The surface this nanobody covers is a stretch of β-strands on a DUF2442 domain-containing protein, together with neighbouring helix residues and the start of the chain. It offers backbone groups for hydrogen bonding and several hydrophobic side chains, with charged residues around them.

Target sequence: MRKILSCEFNMDTACVELRLDDGTLLSIDCTAVENEVANSMYQRSELDWLIYNDPLAYAELVLNGEPQKYLKEVTNYKHLNN

Starting nanobody: DVQLVESGGGLVQPGGSLRLSCAASGFISSLKAMGWFRQAPGKEREFIGAITINGIIRYYAISERGRFTISRDNSKNTLYLQMNSLRPEDTAVYYCAAIREIKIIPFVESDVDYWGQGTLVTVSS

Predicted structure:
Amino acid sequence: MRKILSCEFNMDTACVELRLDDGTLLSIDCTAVENEVANSMYQRSELDWLIYNDPLAYAELVLNGEPQKYLKEVTNYKHLNN
Amino acid sequence: DVQLVESGGGLVQPGGSLRLSCAASGFISSLKAMGWFRQAPGKEREFIGAITINGIIRYYAISERGRFTISRDNSKNTLYLQMNSLRPEDTAVYYCAAIREIKIIPFVESDVDYWGQGTLVTVSS
């Protein structure tokens, strides 16, 4: 498996950009992710929080995880706690 | 079966720009990603960049950061490569590539399922 050397949010392009140890630059279009997986303003806010506070966790969620399932779980919990 | 046809190659002066196109036809519903490689004379084919069919993830070789932009028009099943600030060392045959199965972190040449015939780009004064 290739290792991630860096992971940063680029505000000018609205992309999370990763540099891999094989010389690949990987760019995740954050707007496209939101349009595909987020179904509410609460879910969009959760993605925005990850992008600004933990872009690596965001990238791992999008690349390796199930972002739609994650968003449903965390926003249902927030809804119940109101 | 998938057919890939590149176009847009030609002669351009250093510092110029060029946009390559790759039209995909056939059983395109099987594709997960499309991308670009190039091969300069006497060199191995090198990866330039790729994009997933849903457009969410773009990949670029680090050497091309900032000068080349990959995009795709879903309605036309066409992949694009916008090349800016061209240099003589960009002279190569540019190949369109398509993949049916994408690994999490991507593109080696051996994973490519379909290749185009290539389009020649010459950067010379």

Residues are numbered sequentially along each chain, not by an antibody scheme. All structures and binding outcomes here come from computation, and none has been measured.

At the start, binder Ile56, Arg58 and Tyr60 form backbone hydrogen bonds with target Asp29, Ser27 and Leu25 respectively, as paired strands do. In the binder's framework, Ile62 bonds to the backbone of target Gly23, and Arg65 makes a salt bridge with target Glu17. CDR3 contributes Ile104 and Ile105. Each design is compared with the parent sequence, meaning the best one so far.

## Lysine at 56, threonine at 59

In CDR2, Ile56 rests against target Ala32, Val33 and Glu36, and Tyr59 against target Leu26. What happens with I56K and Y59T together?

The pair is predicted to be harmful. No reliable pose emerges; lost hydrophobic packing is a plausible cause, at either position.

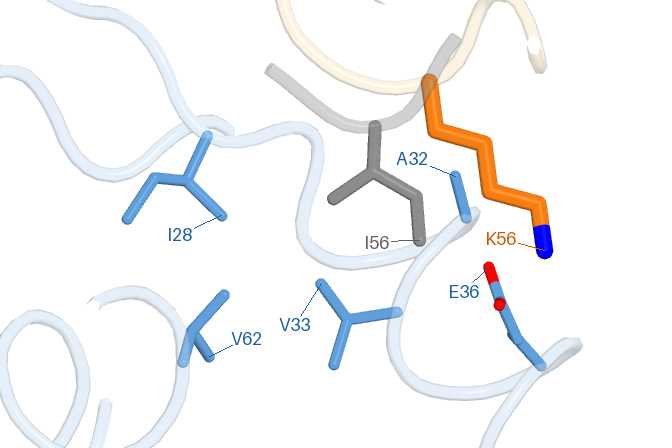
I56K is laid onto the parent's pose near target Ala32, Val33 and Glu36, with the old side chain gray, the new one orange and target residues blue. Throughout, dashed lines are the polar contacts of just the one model drawn; a bond that most other predictions lack is treated as absent in the text.

## Leucine at 58

Binder Arg58 pairs its backbone with target Ser27 and forms a salt bridge with target Asp29. Does removing the charge with R58L matter?

This change is predicted to be harmless, but brings no gain and is not kept. Leu58 loses the salt bridge and retains the backbone bond, suggesting that the bridge contributes little.

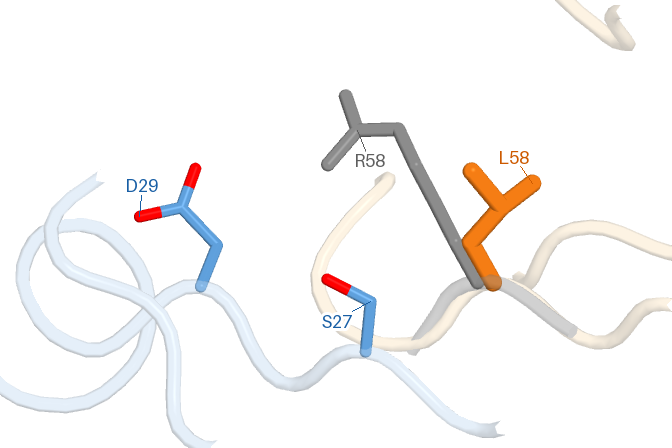
R58L is shown beside target Ser27 and Asp29.

## Serine at 57, histidine at 104

Binder Ile57 touches target Leu26 and Leu63, while binder Ile104 touches target Leu63 and Asn64. How does a design with I57S and I104H fare?

Together they are predicted to be harmless, and the parent sequence stays. The pose is too uncertain to explain why losing two hydrophobic side chains is tolerated.

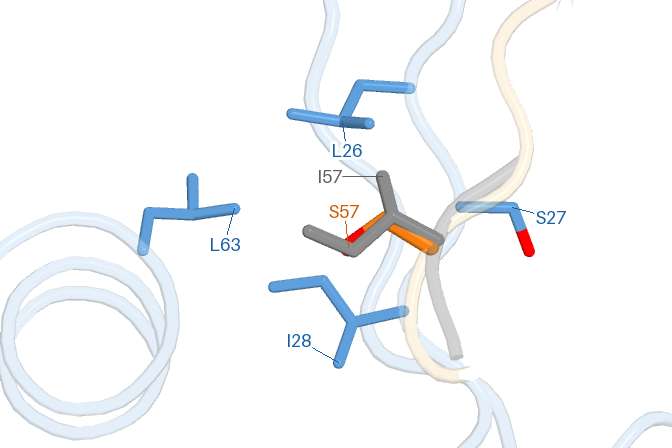
I57S appears with target Leu26, Ser27, Ile28 and Leu63.

## Aspartate at 54

Asn54 in CDR2 only grazes target Glu36. What does N54D do?

It is predicted to be harmless and is not carried forward. Asp54 sits near the like charge of target Glu36, and binder Ile62 loses its packing on target Leu25. Any repulsion may be softened by water at the edge of the interface.

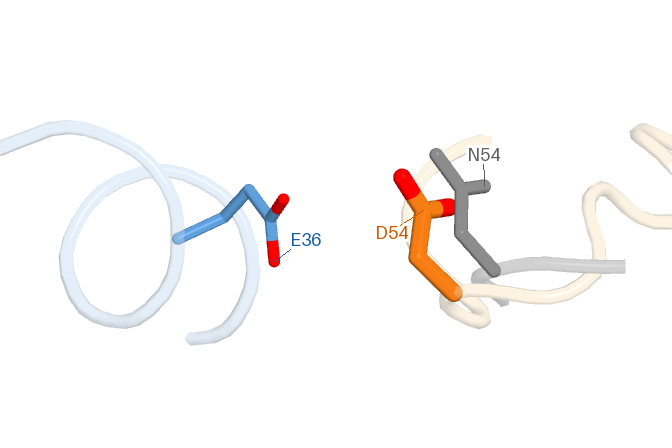
N54D is drawn next to target Glu36.

## Arginine at 56, phenylalanine at 59

I56R replaces the binder side chain lying on target Ala32, Val33 and Glu36, and Y59F removes the hydroxyl from the ring on target Leu26. What follows?

The combination is predicted to be harmful, and its contacts cannot be assigned with confidence. Arginine is the more drastic change and may suit the partly nonpolar patch poorly, but neither change is tested alone.

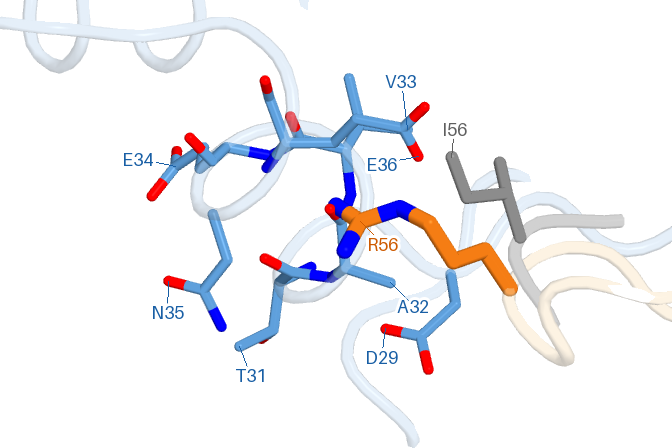
I56R is overlaid on the parent's pose near target Asp29, Ala32, Val33 and Glu36.

## Histidine at 57, leucine at 104

Binder Ile57 and Ile104 both lean on target Leu63. What if they are changed by I57H and I104L?

These changes are predicted to be harmful. With no dependable pose, the cause stays open: the polar histidine ring may fit badly, or leucine's different branching may matter.

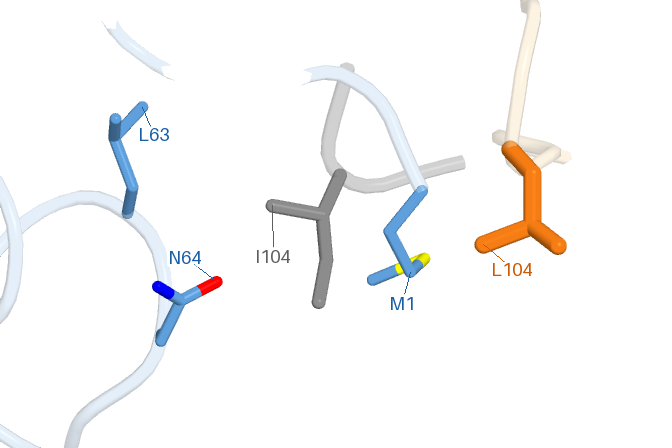
I104L is placed on the parent's pose with target Met1, Leu63 and Asn64.

## Lysine at 58, leucine at 105

Binder Arg58 pairs with the charge of target Asp29, and binder Ile105 lies against target Arg2. Do R58K and I105L shift the prediction?

The two are predicted to be harmless, leaving the parent sequence in place. The new contacts are uncertain, though preserving charge at one site and hydrophobicity at the other may be enough.

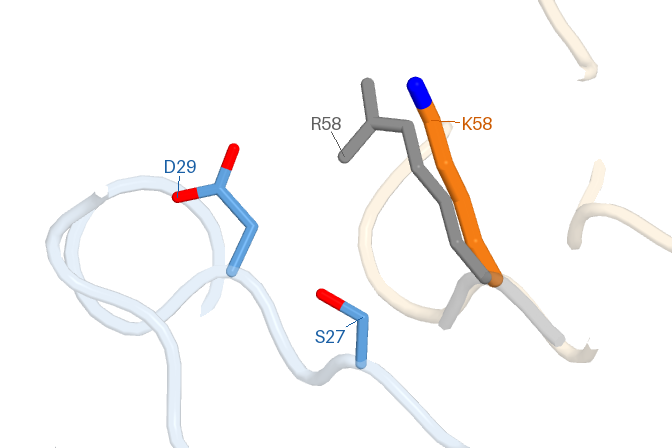
R58K is shown with target Ser27 and Asp29.

## Phenylalanine at 29, aspartate at 105

Ser29 in CDR1 has no consistent target contact, whereas binder Ile105 touches target Arg2. What would you expect from S29F with I105D?

This pairing is predicted to be harmful. No trustworthy pose supports a salt bridge from the aspartate to target Arg2. Losing a hydrophobic side chain at 105 could be the cost, but S29F cannot be excluded.

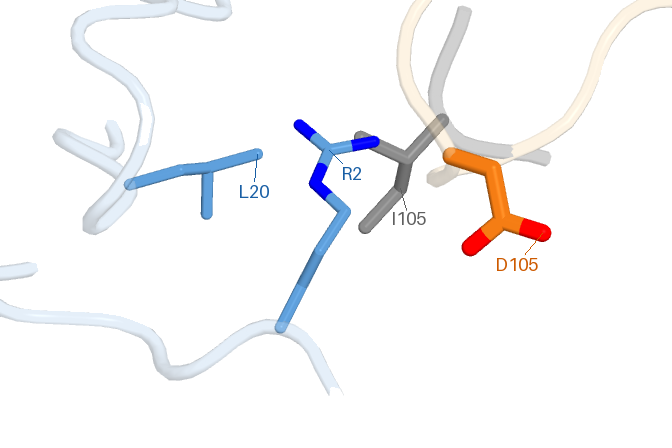
I105D appears beside target Arg2 and Leu20.

## Proline at 57

Binder Ile57 sits on target Leu26 and Leu63, between two binder residues that bond to the target's backbone. How does I57P fare?

Proline is predicted to be harmful here. The pose is unresolved, but proline restricts the backbone and lacks an amide hydrogen, so it probably distorts the pairing strand.

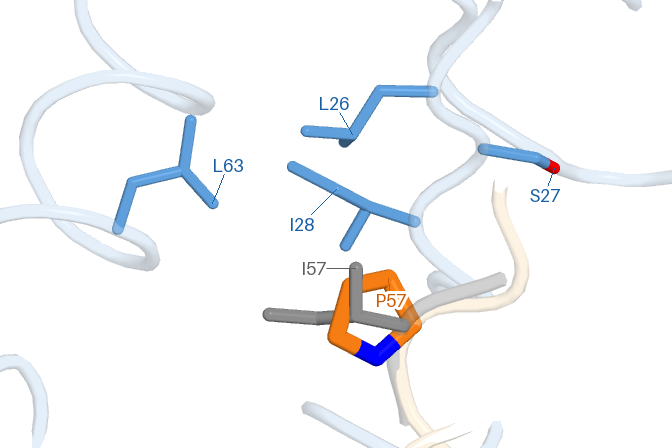
I57P is laid onto the parent's pose by target Leu26, Ser27, Ile28 and Leu63.

## Tyrosine at 56

Binder Ile56 meets the target helix at Ala32, Val33 and Glu36. What comes of putting an aromatic ring there with I56Y?

The change is predicted to be harmless and is not adopted. The ring cannot be placed reliably, but it may offer enough nonpolar surface to stand in for isoleucine.

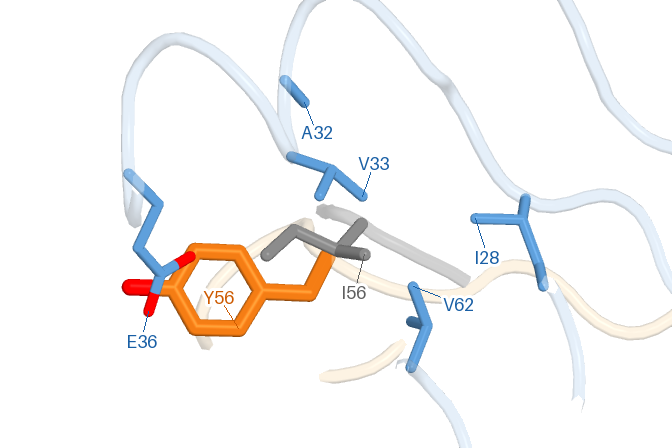
I56Y is overlaid on the parent's pose near target Ala32, Val33 and Glu36.

## Leucine at 56, asparagine at 59

With binder Ile56 on the target helix and binder Tyr59 on target Leu26, what is the effect of I56L plus Y59N?

It is predicted to be harmful, and no clear pose results. Since leucine resembles isoleucine, losing the aromatic ring is the likelier cause, although this design cannot separate the two.

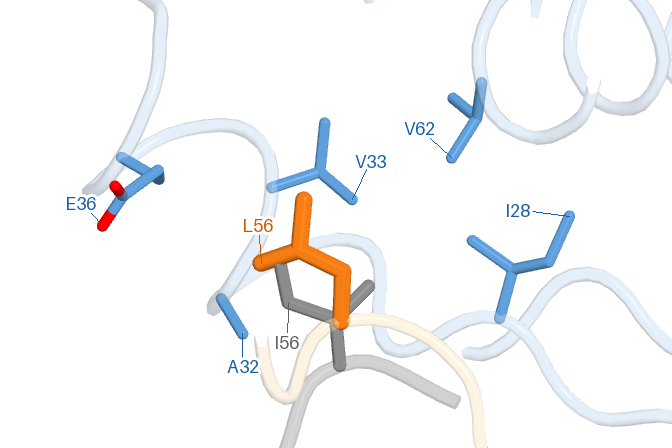
I56L is drawn among target Ile28, Ala32, Val33, Glu36 and Val62.

## Asparagine at 57

I57N puts an amide where binder Ile57 contacts target Leu26 and Leu63. How does it compare with the parent sequence?

Asparagine is predicted to be harmful, with contacts left undetermined. Lost hydrophobicity is an incomplete explanation, because serine is tolerated alongside I104H. A larger polar group may be harder to accommodate beside the target's leucines.

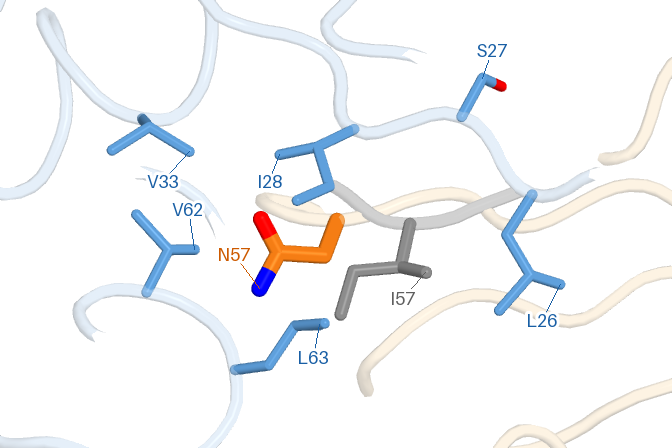
I57N is shown with target Leu26, Ile28, Val62 and Leu63.

## Glutamine at 58

Binder Arg58 reaches target Asp29 with its charged tip. What about R58Q, which is polar but neutral?

Glutamine is predicted to be harmless, so the parent sequence stands. Although the pose is uncertain, the result again suggests that the charge is dispensable.

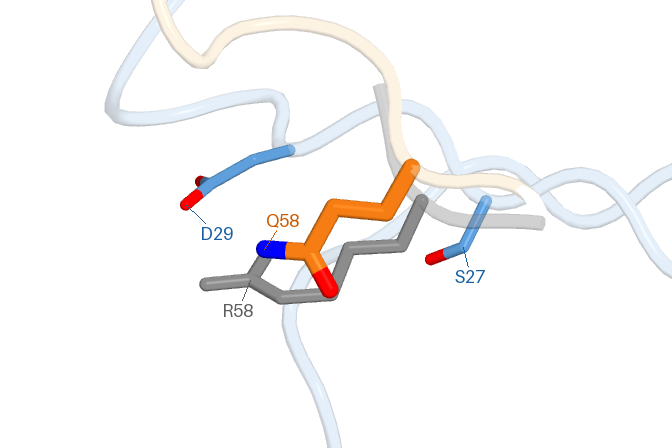
R58Q appears next to target Ser27 and Asp29.

## Histidine at 58

R58H brings a short ring to the binder position facing target Ser27 and Asp29. Does the shape matter?

This too is predicted to be harmless and is not kept. There is no firm pose to inspect, but backbone pairing would be expected to allow varied side chains.

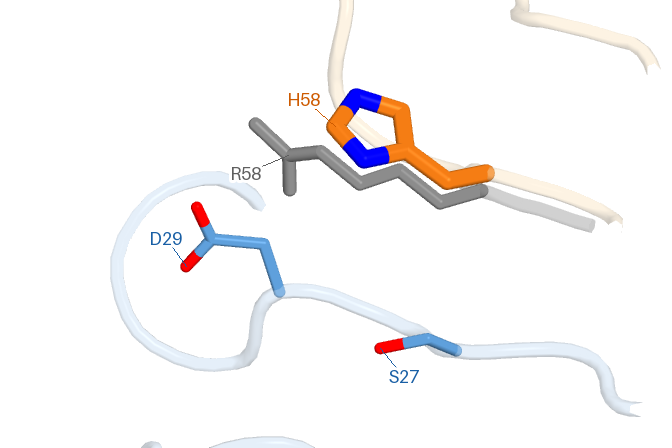
R58H is drawn with target Ser27 and Asp29.

## Lysine alone at 58

What does R58K do by itself, replacing the binder arginine that pairs with target Asp29?

As it is alongside I105L, lysine is predicted to be harmless, and the parent sequence is unchanged. Its contacts are unclear, but keeping the charge seems to offer no advantage over dropping it.

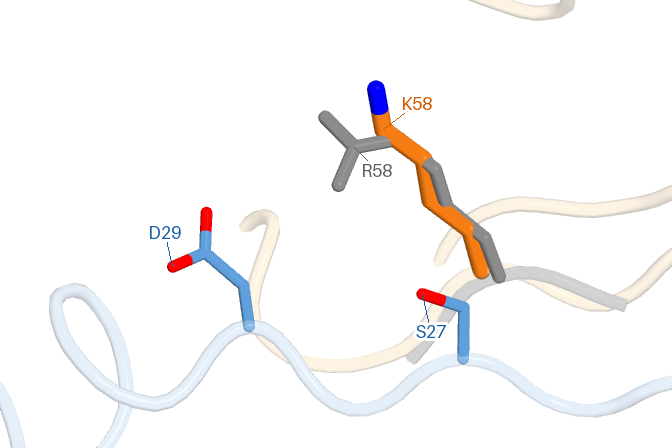
R58K is seen near target Ser27 and Asp29.

## Threonine at 58, aspartate at 104

Binder Arg58 engages target Ser27 and Asp29, and binder Ile104 rests on target Leu63 and Asn64. Where do R58T and I104D lead?

The pair is predicted to be helpful, and both changes enter the parent sequence. Thr58 keeps the backbone bond to target Ser27 without the salt bridge, Asp104 has no stable target contact, and binder Ile62 loses its packing on target Leu25. These contacts do not explain the gain. Threonine's preference for strands might contribute, but neither change can be credited alone.

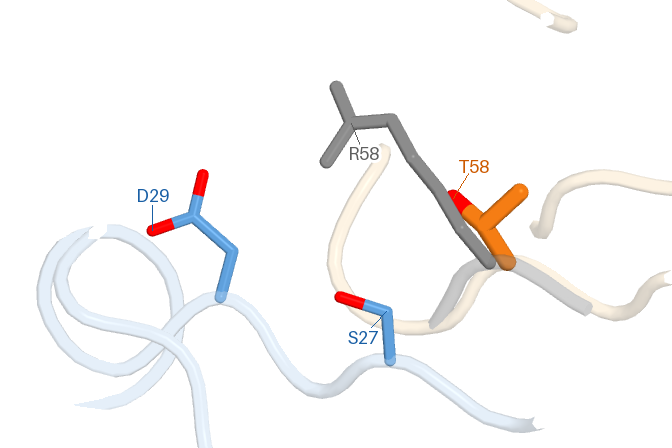
R58T is shown beside target Ser27 and Asp29.

## Tryptophan at 59

Binder Tyr59 lies against target Leu26. What happens when Y59W enlarges the ring system?

Tryptophan is predicted to be helpful and is carried forward. It touches target Thr24 as well as Leu26, so its broader face probably covers the target strand more fully.

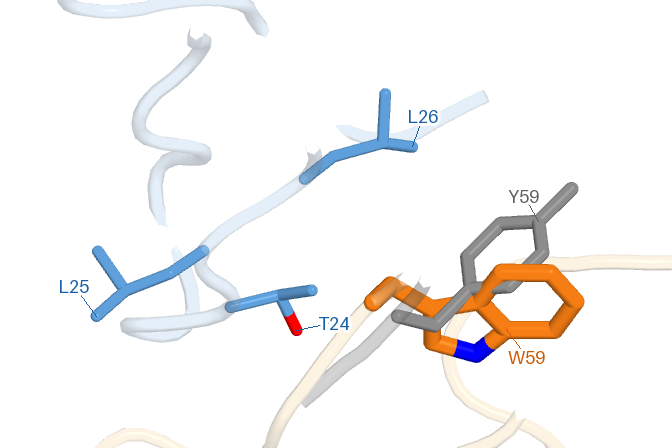
Y59W appears with target Thr24, Leu25 and Leu26.

## Glycine at 106

Pro106 in CDR3 just brushes target Asp22 and Thr24. What does P106G do by trading a rigid residue for a flexible one?

The change is predicted to be helpful and is kept. Gly106 itself only skims target Arg2 and Leu20. However, binder Asp104 gains a hydrogen bond to the backbone of target Arg2, binder Ile105 leaves target Leu26 and gains target Ile4, and binder Ile62 picks up contact with target Arg19. Glycine probably lets the loop settle against the start of the target chain.

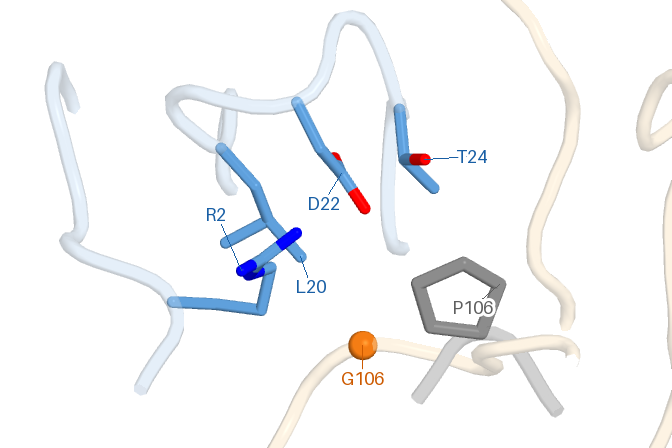
P106G is drawn with target Arg2, Leu20, Asp22 and Thr24.

## What the target wants

The best design overall carries R58T, Y59W, I104D and P106G. It is predicted to be far better than the start, with moderate confidence in its modelled interface.

Final nanobody: DVQLVESGGGLVQPGGSLRLSCAASGFISSLKAMGWFRQAPGKEREFIGAITINGIITWYAISERGRFTISRDNSKNTLYLQMNSLRPEDTAVYYCAAIREIKDIGFVESDVDYWGQGTLVTVSS

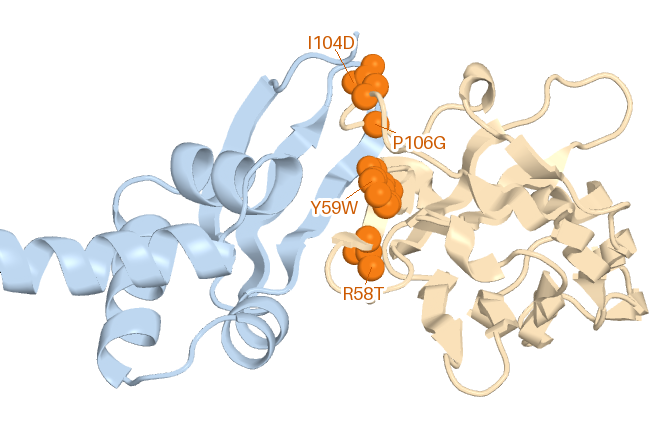
The whole final complex shows the target in pale blue and the binder in pale orange, with side chains that differ from the start as orange spheres.

The predictions favor a binder that pairs with the target's strand through the backbone of positions 56, 58 and 60, with hydrophobic side chains alongside. Binder Ile56 covers the helix at target Ala32 and Val33, and tyrosine is tolerated in its place. Binder Ile57 meets target Leu26 and Leu63, a large aromatic at 59 spans target Thr24 and Leu26, and framework Ile62 covers target Arg19 and Gly23 through Leu25. Position 58 accepts many side chains and appears not to need a salt bridge.

In CDR3, the predictions favor glycine over proline at 106, with Asp104 bonding to the backbone of target Arg2 and hydrophobic Ile105 lying among target Arg2, Ile4, Leu20 and Leu63.

They argue against proline or asparagine at binder position 57. Positive charge at 56, histidine at 57, small polar residues at 59 and aspartate at 105 also look best avoided, though each is seen only alongside a second change.